Client: How can an antibody grip a site where hydrophobic side chains and exposed backbone lie among charged groups? The target is the flagellar protein FlbD from Bacillales: MIKVTRLNGKCFHINALYIDTVESLPDTTITFTNNKKIVVLEKEEEMVEAIIQFYRTVNILGFRNDVEEGT

The starting Fv is: VH: QITLKESGPTLVKPTQTLTLTCSFSGFSDPREIGNIGWIRQPPGKALEWLALIDYKDDTYHTTSLKTRLTISKDTSKNQVVLTMTNMDPVDTATYYCARLRKSYDGDSRVAAIWGQGTTVTVSS VL: ELVLTQPPSVSAAPGQKVTISCSGSSSDLASYYVSWYQQLPGTAPKLLIYDNDERMSGIPDRFSGSKSGTSATLGITGLQTGDEADYYCGTDDKKLKIGVFGGGTELTVL

Folding the sequences together gives this model.
């Protein structure tokens, strides 16, 4: 889940698995795989970084073979 | 953040051409200028949309004034310019520029950021 | 071409509630998002509400918007003397690809 911000400052979360494109038009516009669009206050670069971090987290949870407990 | 300021003459004679400039500050990327509109308000009267230049540099004008209005963008100067020909005393108004933002689903636009306005009087 | 119609004036006492209507000349305003602007005396307009009912940051919840079919409504509860202003509805005309304002409503707090 990625936190995003509407024009009025309200925050909500979206599932990055369903993001198709992120474009500056000129406001950052996220298009989902079902063609739904939303506009967010975060800059395109911030959204790209957040998406990369989301995929790193999902990959760690899905493919991580080591468990390091707080020792 | 982004701020807008209108500039131009405060007094214009009938038949002259008015040129107004909207200057932007608070950003370093010219793409942040975005969609810009011009709106006027005669004294004691309603707001009236005049013209819009979008982020692709396509231009749109209110139908009643289409032949008198030109809007252009100079990204090298961070400015949007409105030109209105053949001024008449009825064109006396406060002129605003505004930056538009898209609504939640990108389907419409709203004037989210306004300049303070500049008053233009048309008188001989 | 889309025309937005508002009452020219409304008034109420402090603490009371008022509503301001916005009706479209098109038979189906339902396909348009409505925004509301406040213009305090001697100042530039300020966006209050967009997308029919979404308040901008810093706008108190006593300001509300709604839309039903062919009309939109701005509601203001707990009226204060500082609410005396002109209020405009607006939309983005999809045919002309330019904004449209209503005629404005002067709110007086008596």
């Amino acid at each position: 889940m990625i936190k995003v911000t509407r024009l009025n400052g309200k925050c909500f979360h979206i599932n990055a698995l369903y993001i198709d494109t992120v474009e500056s038009l000129p406001d950052t516009t996220i298009t989902f795989t079902n063609n739904k669009k939303i506009v967010v206050l975060e800059k395109e670069e911030e959204m790209v970084e957040a998406i990369i971090q989301f995929y790193r987290t999902v990959n760690i949870l899905g493919f991580r073979n080591d468990v390091e407990e707080g020792t | 953040q982004i701020t807008l300021k209108e500039s131009g003459p405060t007094l214009v004679k009938p038949t002259q051409t008015l040129t107004l400039t909207c200057s932007f500050s608070g950003f370093s990327d010219p793409r942040e200028i975005g969609n810009i509109g011009w709106i006027r308000q005669p004294p004691g009267k309603a707001l009236e949309w005049l013209a819009l230049i979008d982020y692709k540099d396509d231009t749109y004008h209110t139908t009643s004034l289409k032949t008198r209005l030109t809007i252009s963008k100079d990204t090298s100067k961070n400015q949007v310019v409105l030109t209105m020909t053949n001024m008449d005393p009825v064109d006396t108004a406060t002129y605003y520029c505004a930056r538009l933002r898209k609504s939640y689903d990108g389907d419409s636009r709203v004037a989210a950021i306004w300049g303070q306005g500049t008053t233009v009087t048309v008188s001989s | 071409e889309l025309v937005l119609t508002q009452p020219p004036s409304v008034s109420a006492a402090p603490g009371q509630k008022v509503t301001i209507s916005c009706s479209g000349s098109s038979s189906d305003l339902a396909s348009y998002y409505v925004s509301w602007y406040q213009q305090l005396p001697g100042t530039a307009p300020k966006l209050l509400i967009y997308d029919n009912d979404e308040r901008m940051s810093g706008i108190p919840d006593r300001f509300s918007g709604s839309k039903s079919g062919t009309s939109a409504t701005l509601g203001i509860t707990g009226l204060q003397t500082g609410d005396e202003a002109d209020y405009y509805c607006g939309t983005d005309d999809k045919k002309l690809k330019i904004g449209v304002f209503g005629g404005g409503t002067e709110l007086t707090v008596l």

Consultant: It has to cover the nonpolar surface while giving buried polar groups partners. All structures and binding outcomes here are computed, not measured. Numbering runs sequentially along each chain rather than by an antibody scheme, with VH and VL marking binder residues.

Client: Is VL Y50W predicted to improve or spoil binding?

Consultant: It tends to spoil it. VL Tyr50, a framework residue, rests against target Leu7 and Asn8 and hydrogen-bonds to the Asn8 backbone. Tryptophan yields no reliable model, perhaps because it is bulkier and lacks the hydroxyl.

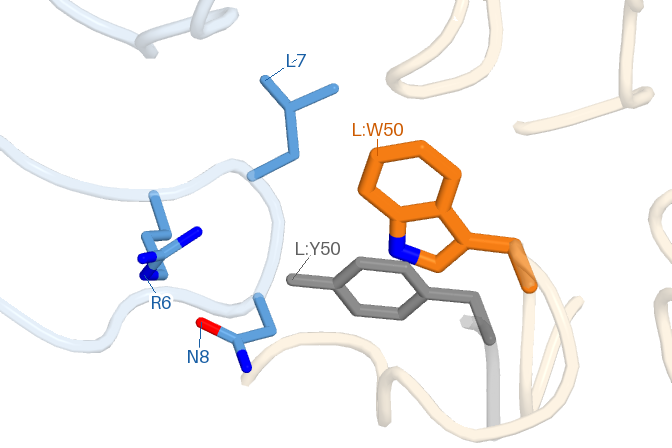
VL Y50W near target Arg6, Leu7 and Asn8, with the old side chain gray, the new orange and target residues blue. Throughout, dashed lines are the polar contacts of just the one model drawn; only those that persist from model to model count as bonds in the text.

Client: Is VH D105T/G106P an upgrade or a downgrade?

Consultant: A predicted downgrade. In CDR-H3, VH Asp105 grazes target Lys37 and VH Gly106 grazes target Val39. The variant cannot be placed with confidence. Proline may restrict this loop awkwardly, but neither edit is isolated.

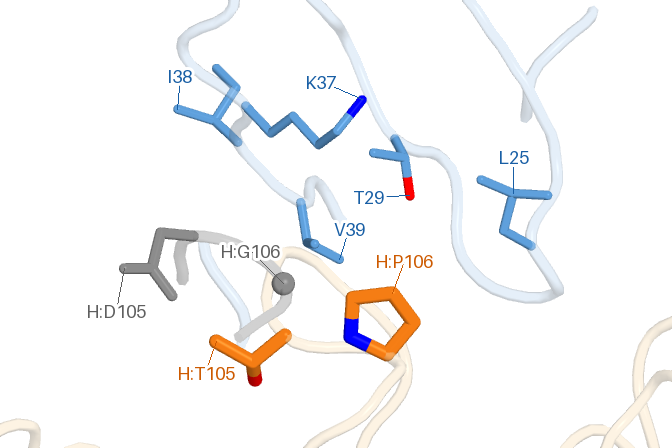
VH D105T/G106P laid onto the earlier pose, near target Lys37, Ile38 and Val39.

Client: What verdict would you give VH K102V/Y104E?

Consultant: Unfavourable; predicted binding goes down. VH Lys102 hydrogen-bonds to the target's Leu25 backbone and Asp27. VH Tyr104 lies against target Arg6, Phe12 and Ile38 and pairs backbones with Val39. No dependable complex emerges, plausibly because valine cannot donate a side-chain hydrogen bond and glutamate suits a nonpolar patch poorly.

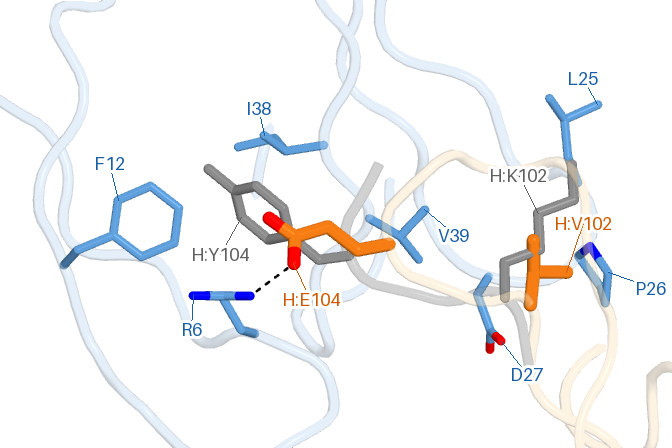
VH K102V/Y104E near target Phe12, Leu25, Asp27, Ile38 and Val39.

Client: Up, down or flat: how does VH Y55N/Y104F affect predicted binding?

Consultant: Down. VH Tyr55 in CDR-H2 covers target Leu25 and Pro26, which small, polar asparagine would probably do less well. Phenylalanine keeps the ring at VH 104 but drops its hydroxyl. The pose is uncertain, and either edit could be responsible.

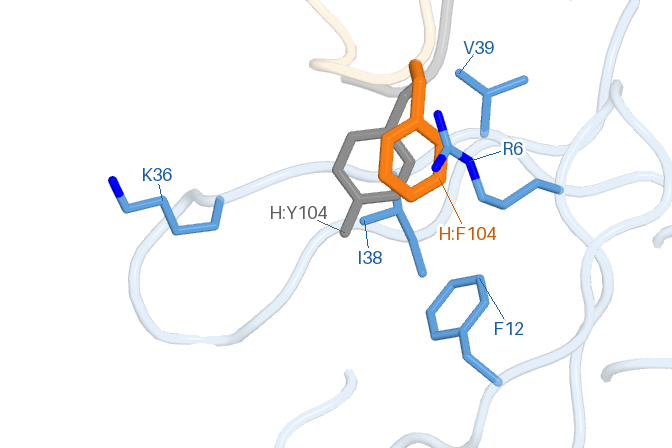
VH Y104F near target Arg6, Phe12 and Ile38.

Client: How's binding affected by VH S103G/D105T?

Consultant: Positively, by a large predicted margin, making this the current lead. VH 103 skims target Val39 before and after, while VH Thr105 adds a faint contact with Val39 to that with Lys37. Such small changes don't explain the gain. Glycine may let the loop settle and threonine may suit the strand, but the credit belongs to the pair.

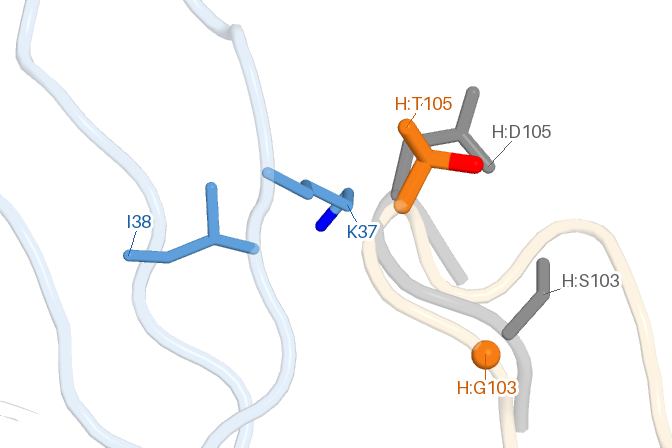
VH S103G/D105T near target Lys37 and Ile38.

Client: Does VH Y55G tend to improve or spoil that lead's binding?

Consultant: It is predicted to spoil it. The ring's packing against target Leu25 and Pro26 dwindles to a glancing contact with Pro26, suggesting that this loop needs a broad side chain over it.

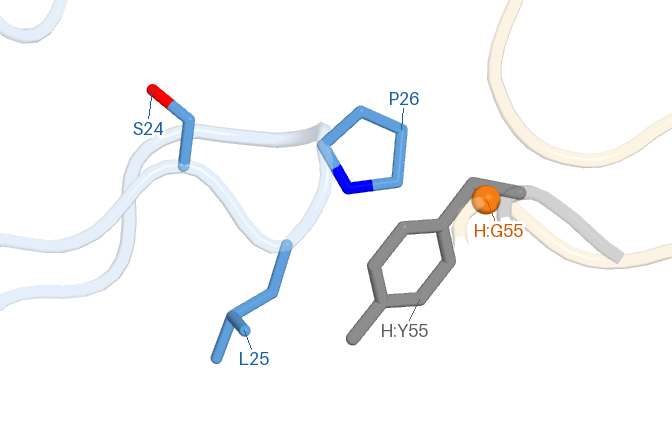
VH Y55G near target Ser24, Leu25 and Pro26.

Client: Is VH G106P/VL R55N an upgrade or a downgrade?

Consultant: A predicted upgrade, and both edits carry forward. VH Pro106 nestles against target Lys37 and Val39, where glycine hardly reached. VL 55 keeps its backbone hydrogen bond to target Asn8. Proline featured in an earlier losing variant, so VH Gly103 may help accommodate it, although the VL edit could also contribute.

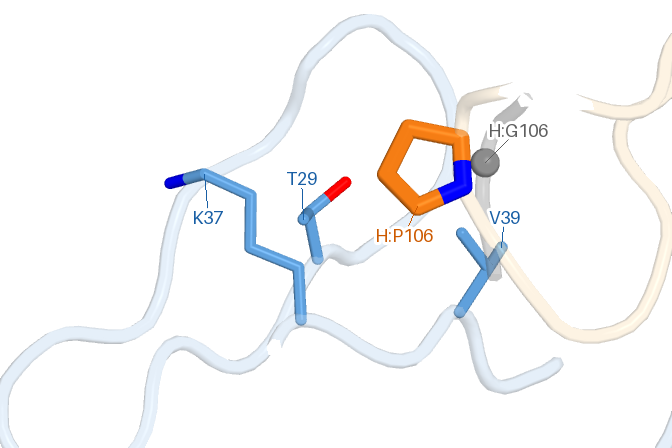
VH G106P near target Thr29, Lys37 and Val39.

Client: Your verdict on VL M56R?

Consultant: Very unfavourable; predicted binding falls sharply. VL Met56 in CDR-L2 leans on target Leu7, and arginine leaves no trustworthy pose. A charged group is probably a poor neighbour for that leucine.

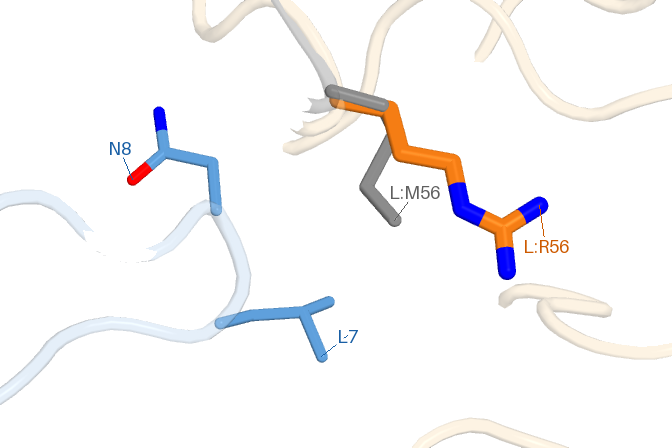
VL M56R laid onto the earlier pose, near target Leu7 and Asn8.

Client: Up, down or flat for VH N35S?

Consultant: Far down, by prediction. VH Asn35 in CDR-H1 only brushes target Pro26, and serine makes no lasting contact. The hydrogen bond from the VH Lys102 backbone to target Asp27 also disappears, so asparagine may help brace CDR-H3.

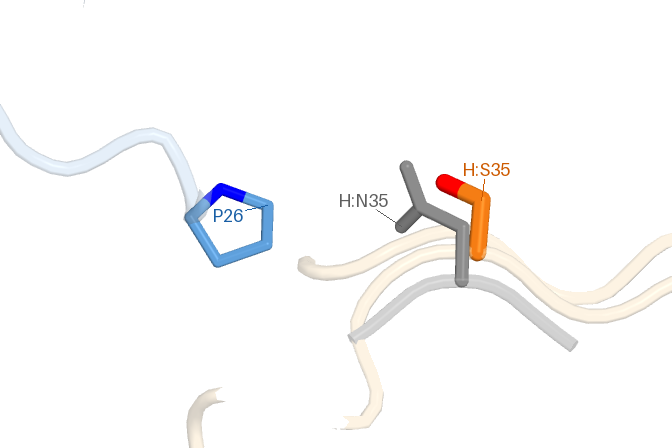
VH N35S near target Pro26.

Client: How's binding affected by VH G34L/VL M56Y?

Consultant: Very negatively in the prediction. VH Gly34 sits just within reach of target Pro26, and VL Met56 covers target Leu7. The variant has no convincing placement. Leucine may crowd a space that suits glycine, though this pair alone cannot assign blame.

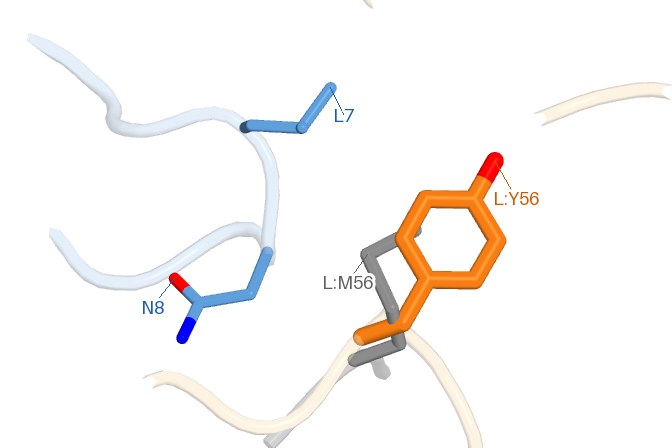
VL M56Y laid onto the earlier pose, near target Leu7 and Asn8.

Client: Could you tell me whether VH K102H/VL M56Y improves or spoils predicted binding?

Consultant: It seems to do neither, so the current lead stays. Histidine preserves lysine's hydrogen bonds to target Leu25 and Asp27, tyrosine still covers target Leu7, and VL Ser57 gains a hydrogen bond to the target's Asn8 backbone. Tyrosine's acceptability here points suspicion at VH G34L in the previous variant.

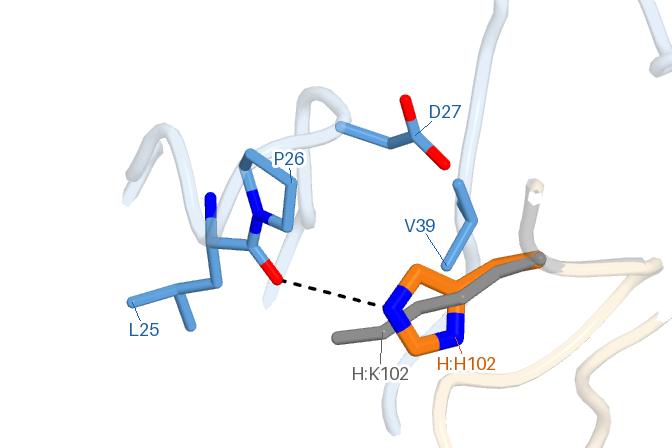
VH K102H near target Leu25, Pro26, Asp27 and Val39.

Client: Is VH A112D an upgrade or a downgrade?

Consultant: A predicted upgrade, and it joins the current lead. Alanine at this CDR-H3 position makes no consistent contact, and aspartate merely grazes target Leu7. Elsewhere, VH Asp29 now meets target Lys43, and VH Arg31 hydrogen-bonds to target Ser24 and lies against Pro26, while VL Glu54 loses its salt bridge to target Lys10. The benefit looks indirect, perhaps a shift in how the loops sit.

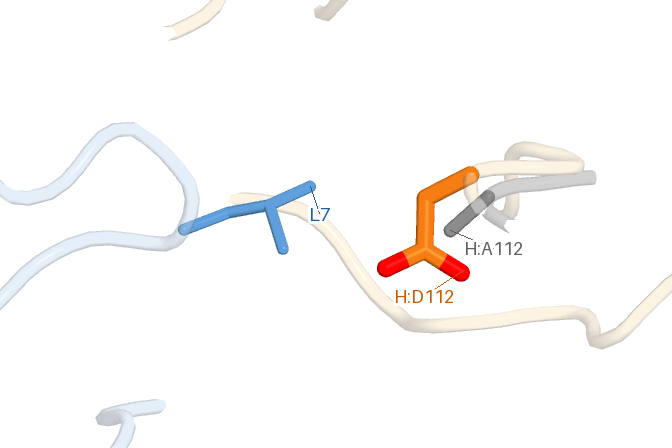
VH A112D near target Leu7.

Client: What verdict would you give VH K102Y/VL Y50T?

Consultant: Unfavourable; modelled binding goes down. VH Tyr102 keeps the backbone hydrogen bond to target Asp27 but loses the bond to Leu25. VL Thr50 appears too short to hold target Leu7 and Asn8. Either loss could matter.

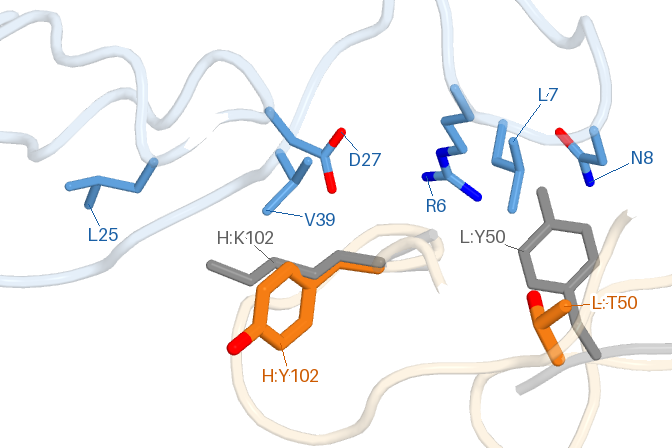
VH K102Y/VL Y50T near target Leu7, Asn8, Leu25 and Asp27.

Client: Up, down or flat for VH R31K/VL A30E?

Consultant: Down, as predicted binding goes. VH Arg31 engages target Ser24 and Pro26 and forms a salt bridge with Glu45, whereas lysine only brushes Pro26. VH Asp29 also leaves target Lys43, though VL Glu54 regains target Lys10. VL 30 has no stable contact either way, so losing arginine's branched hydrogen-bonding group is the likelier cause.

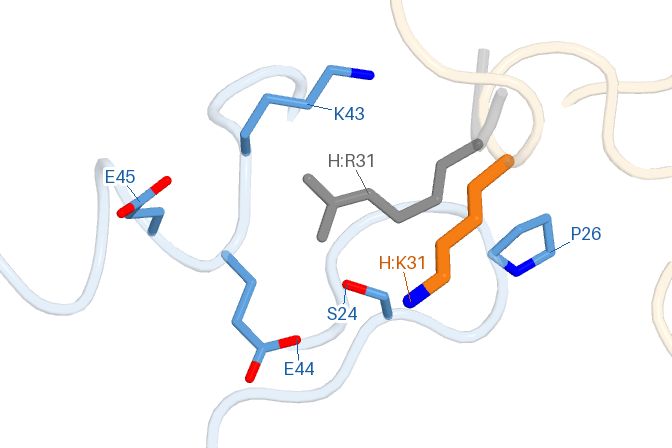
VH R31K near target Ser24, Pro26, Lys43 and Glu45.

Client: How's binding affected by VH Y55V/VL Y50V?

Consultant: Negatively, with a large predicted drop. The rings covering target Leu25 and Pro26 on one side and Leu7 and Asn8 on the other both go, and no reliable pose remains. Valine is hydrophobic but probably lacks the reach.

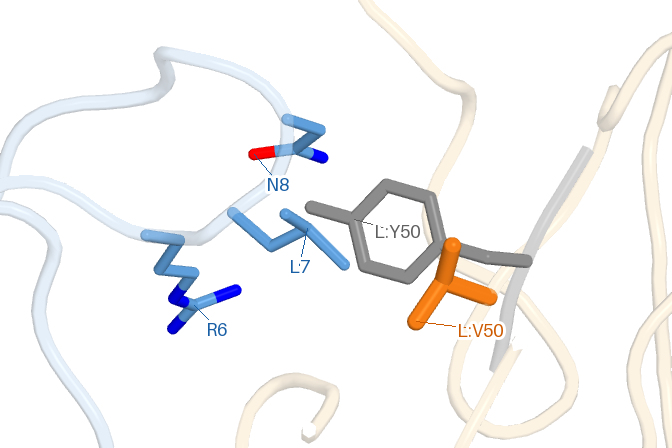
VL Y50V near target Arg6, Leu7 and Asn8.

Client: Does VH P106L/VL Y50H tend to improve or spoil binding?

Consultant: It is expected to spoil it badly. VH Leu106 keeps target Lys37 but loses Val39. VL His50 still rests on target Leu7 and Asn8, without the hydrogen bond to the backbone. Proline's rigidity and tyrosine's hydroxyl may both count.

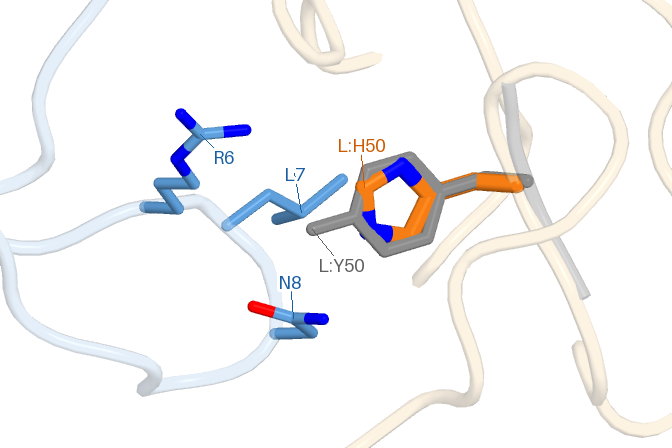
VL Y50H near target Arg6, Leu7 and Asn8.

Client: Is VH T105M an upgrade or a downgrade?

Consultant: Neither; a predicted sideways move, and it is not kept. Threonine lightly touches target Lys37 and Val39, methionine only Val39, and VH Pro106 slips off that valine. VH 105 seems fairly tolerant.

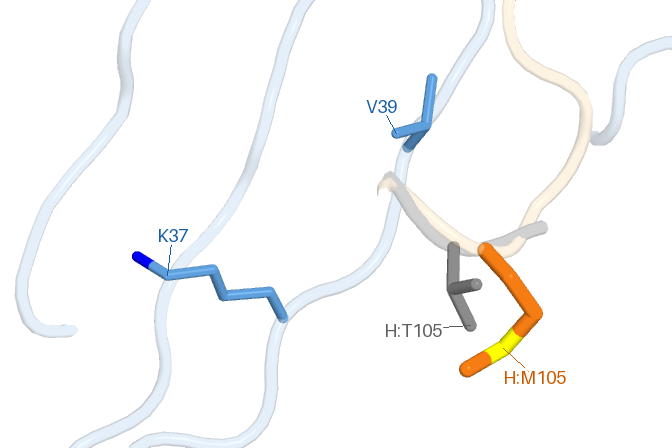
VH T105M near target Lys37 and Val39.

Client: Which design comes out best overall?

Consultant: The one carrying VH S103G/D105T/G106P/A112D and VL R55N. It is predicted to bind far better than the start, with moderate confidence in its interface: VH: QITLKESGPTLVKPTQTLTLTCSFSGFSDPREIGNIGWIRQPPGKALEWLALIDYKDDTYHTTSLKTRLTISKDTSKNQVVLTMTNMDPVDTATYYCARLRKGYTPDSRVADIWGQGTTVTVSS VL: ELVLTQPPSVSAAPGQKVTISCSGSSSDLASYYVSWYQQLPGTAPKLLIYDNDENMSGIPDRFSGSKSGTSATLGITGLQTGDEADYYCGTDDKKLKIGVFGGGTELTVL

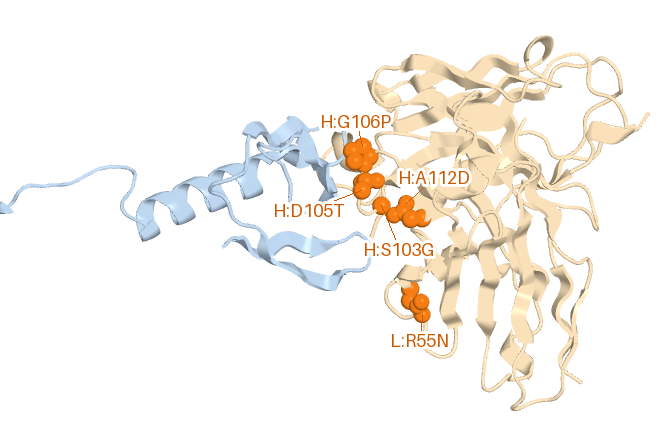
The whole final complex, with FlbD pale blue, the binder pale orange and side chains that differ from the start as orange spheres.

Client: What does this target want from a binder?

Consultant: The predictions favour tyrosines over its nonpolar patches: VL Tyr50 on target Leu7 and Asn8, with a hydrogen bond to the backbone; VH Tyr55 on target Leu25 and Pro26; and VH Tyr104 on target Phe12 and Ile38, pairing backbones with Val39. They favour a donor such as lysine or histidine at VH 102 for the target's Leu25 backbone, arginines at VH 31 and 101 for target Glu45 and Asp27, and glutamates at VH 32 and VL 54 for target Lys43 and Arg6. VL 56 suits methionine and apparently tyrosine.

Loop shape also seems to matter, with VH Gly103, Thr105 and Pro106 favoured together, and VH Asn35 and Asp112 helping despite little direct contact. The predictions argue against shrinking the contact tyrosines, tryptophan at VL 50, arginine at VL 56 and, less certainly, bulk at VH 34.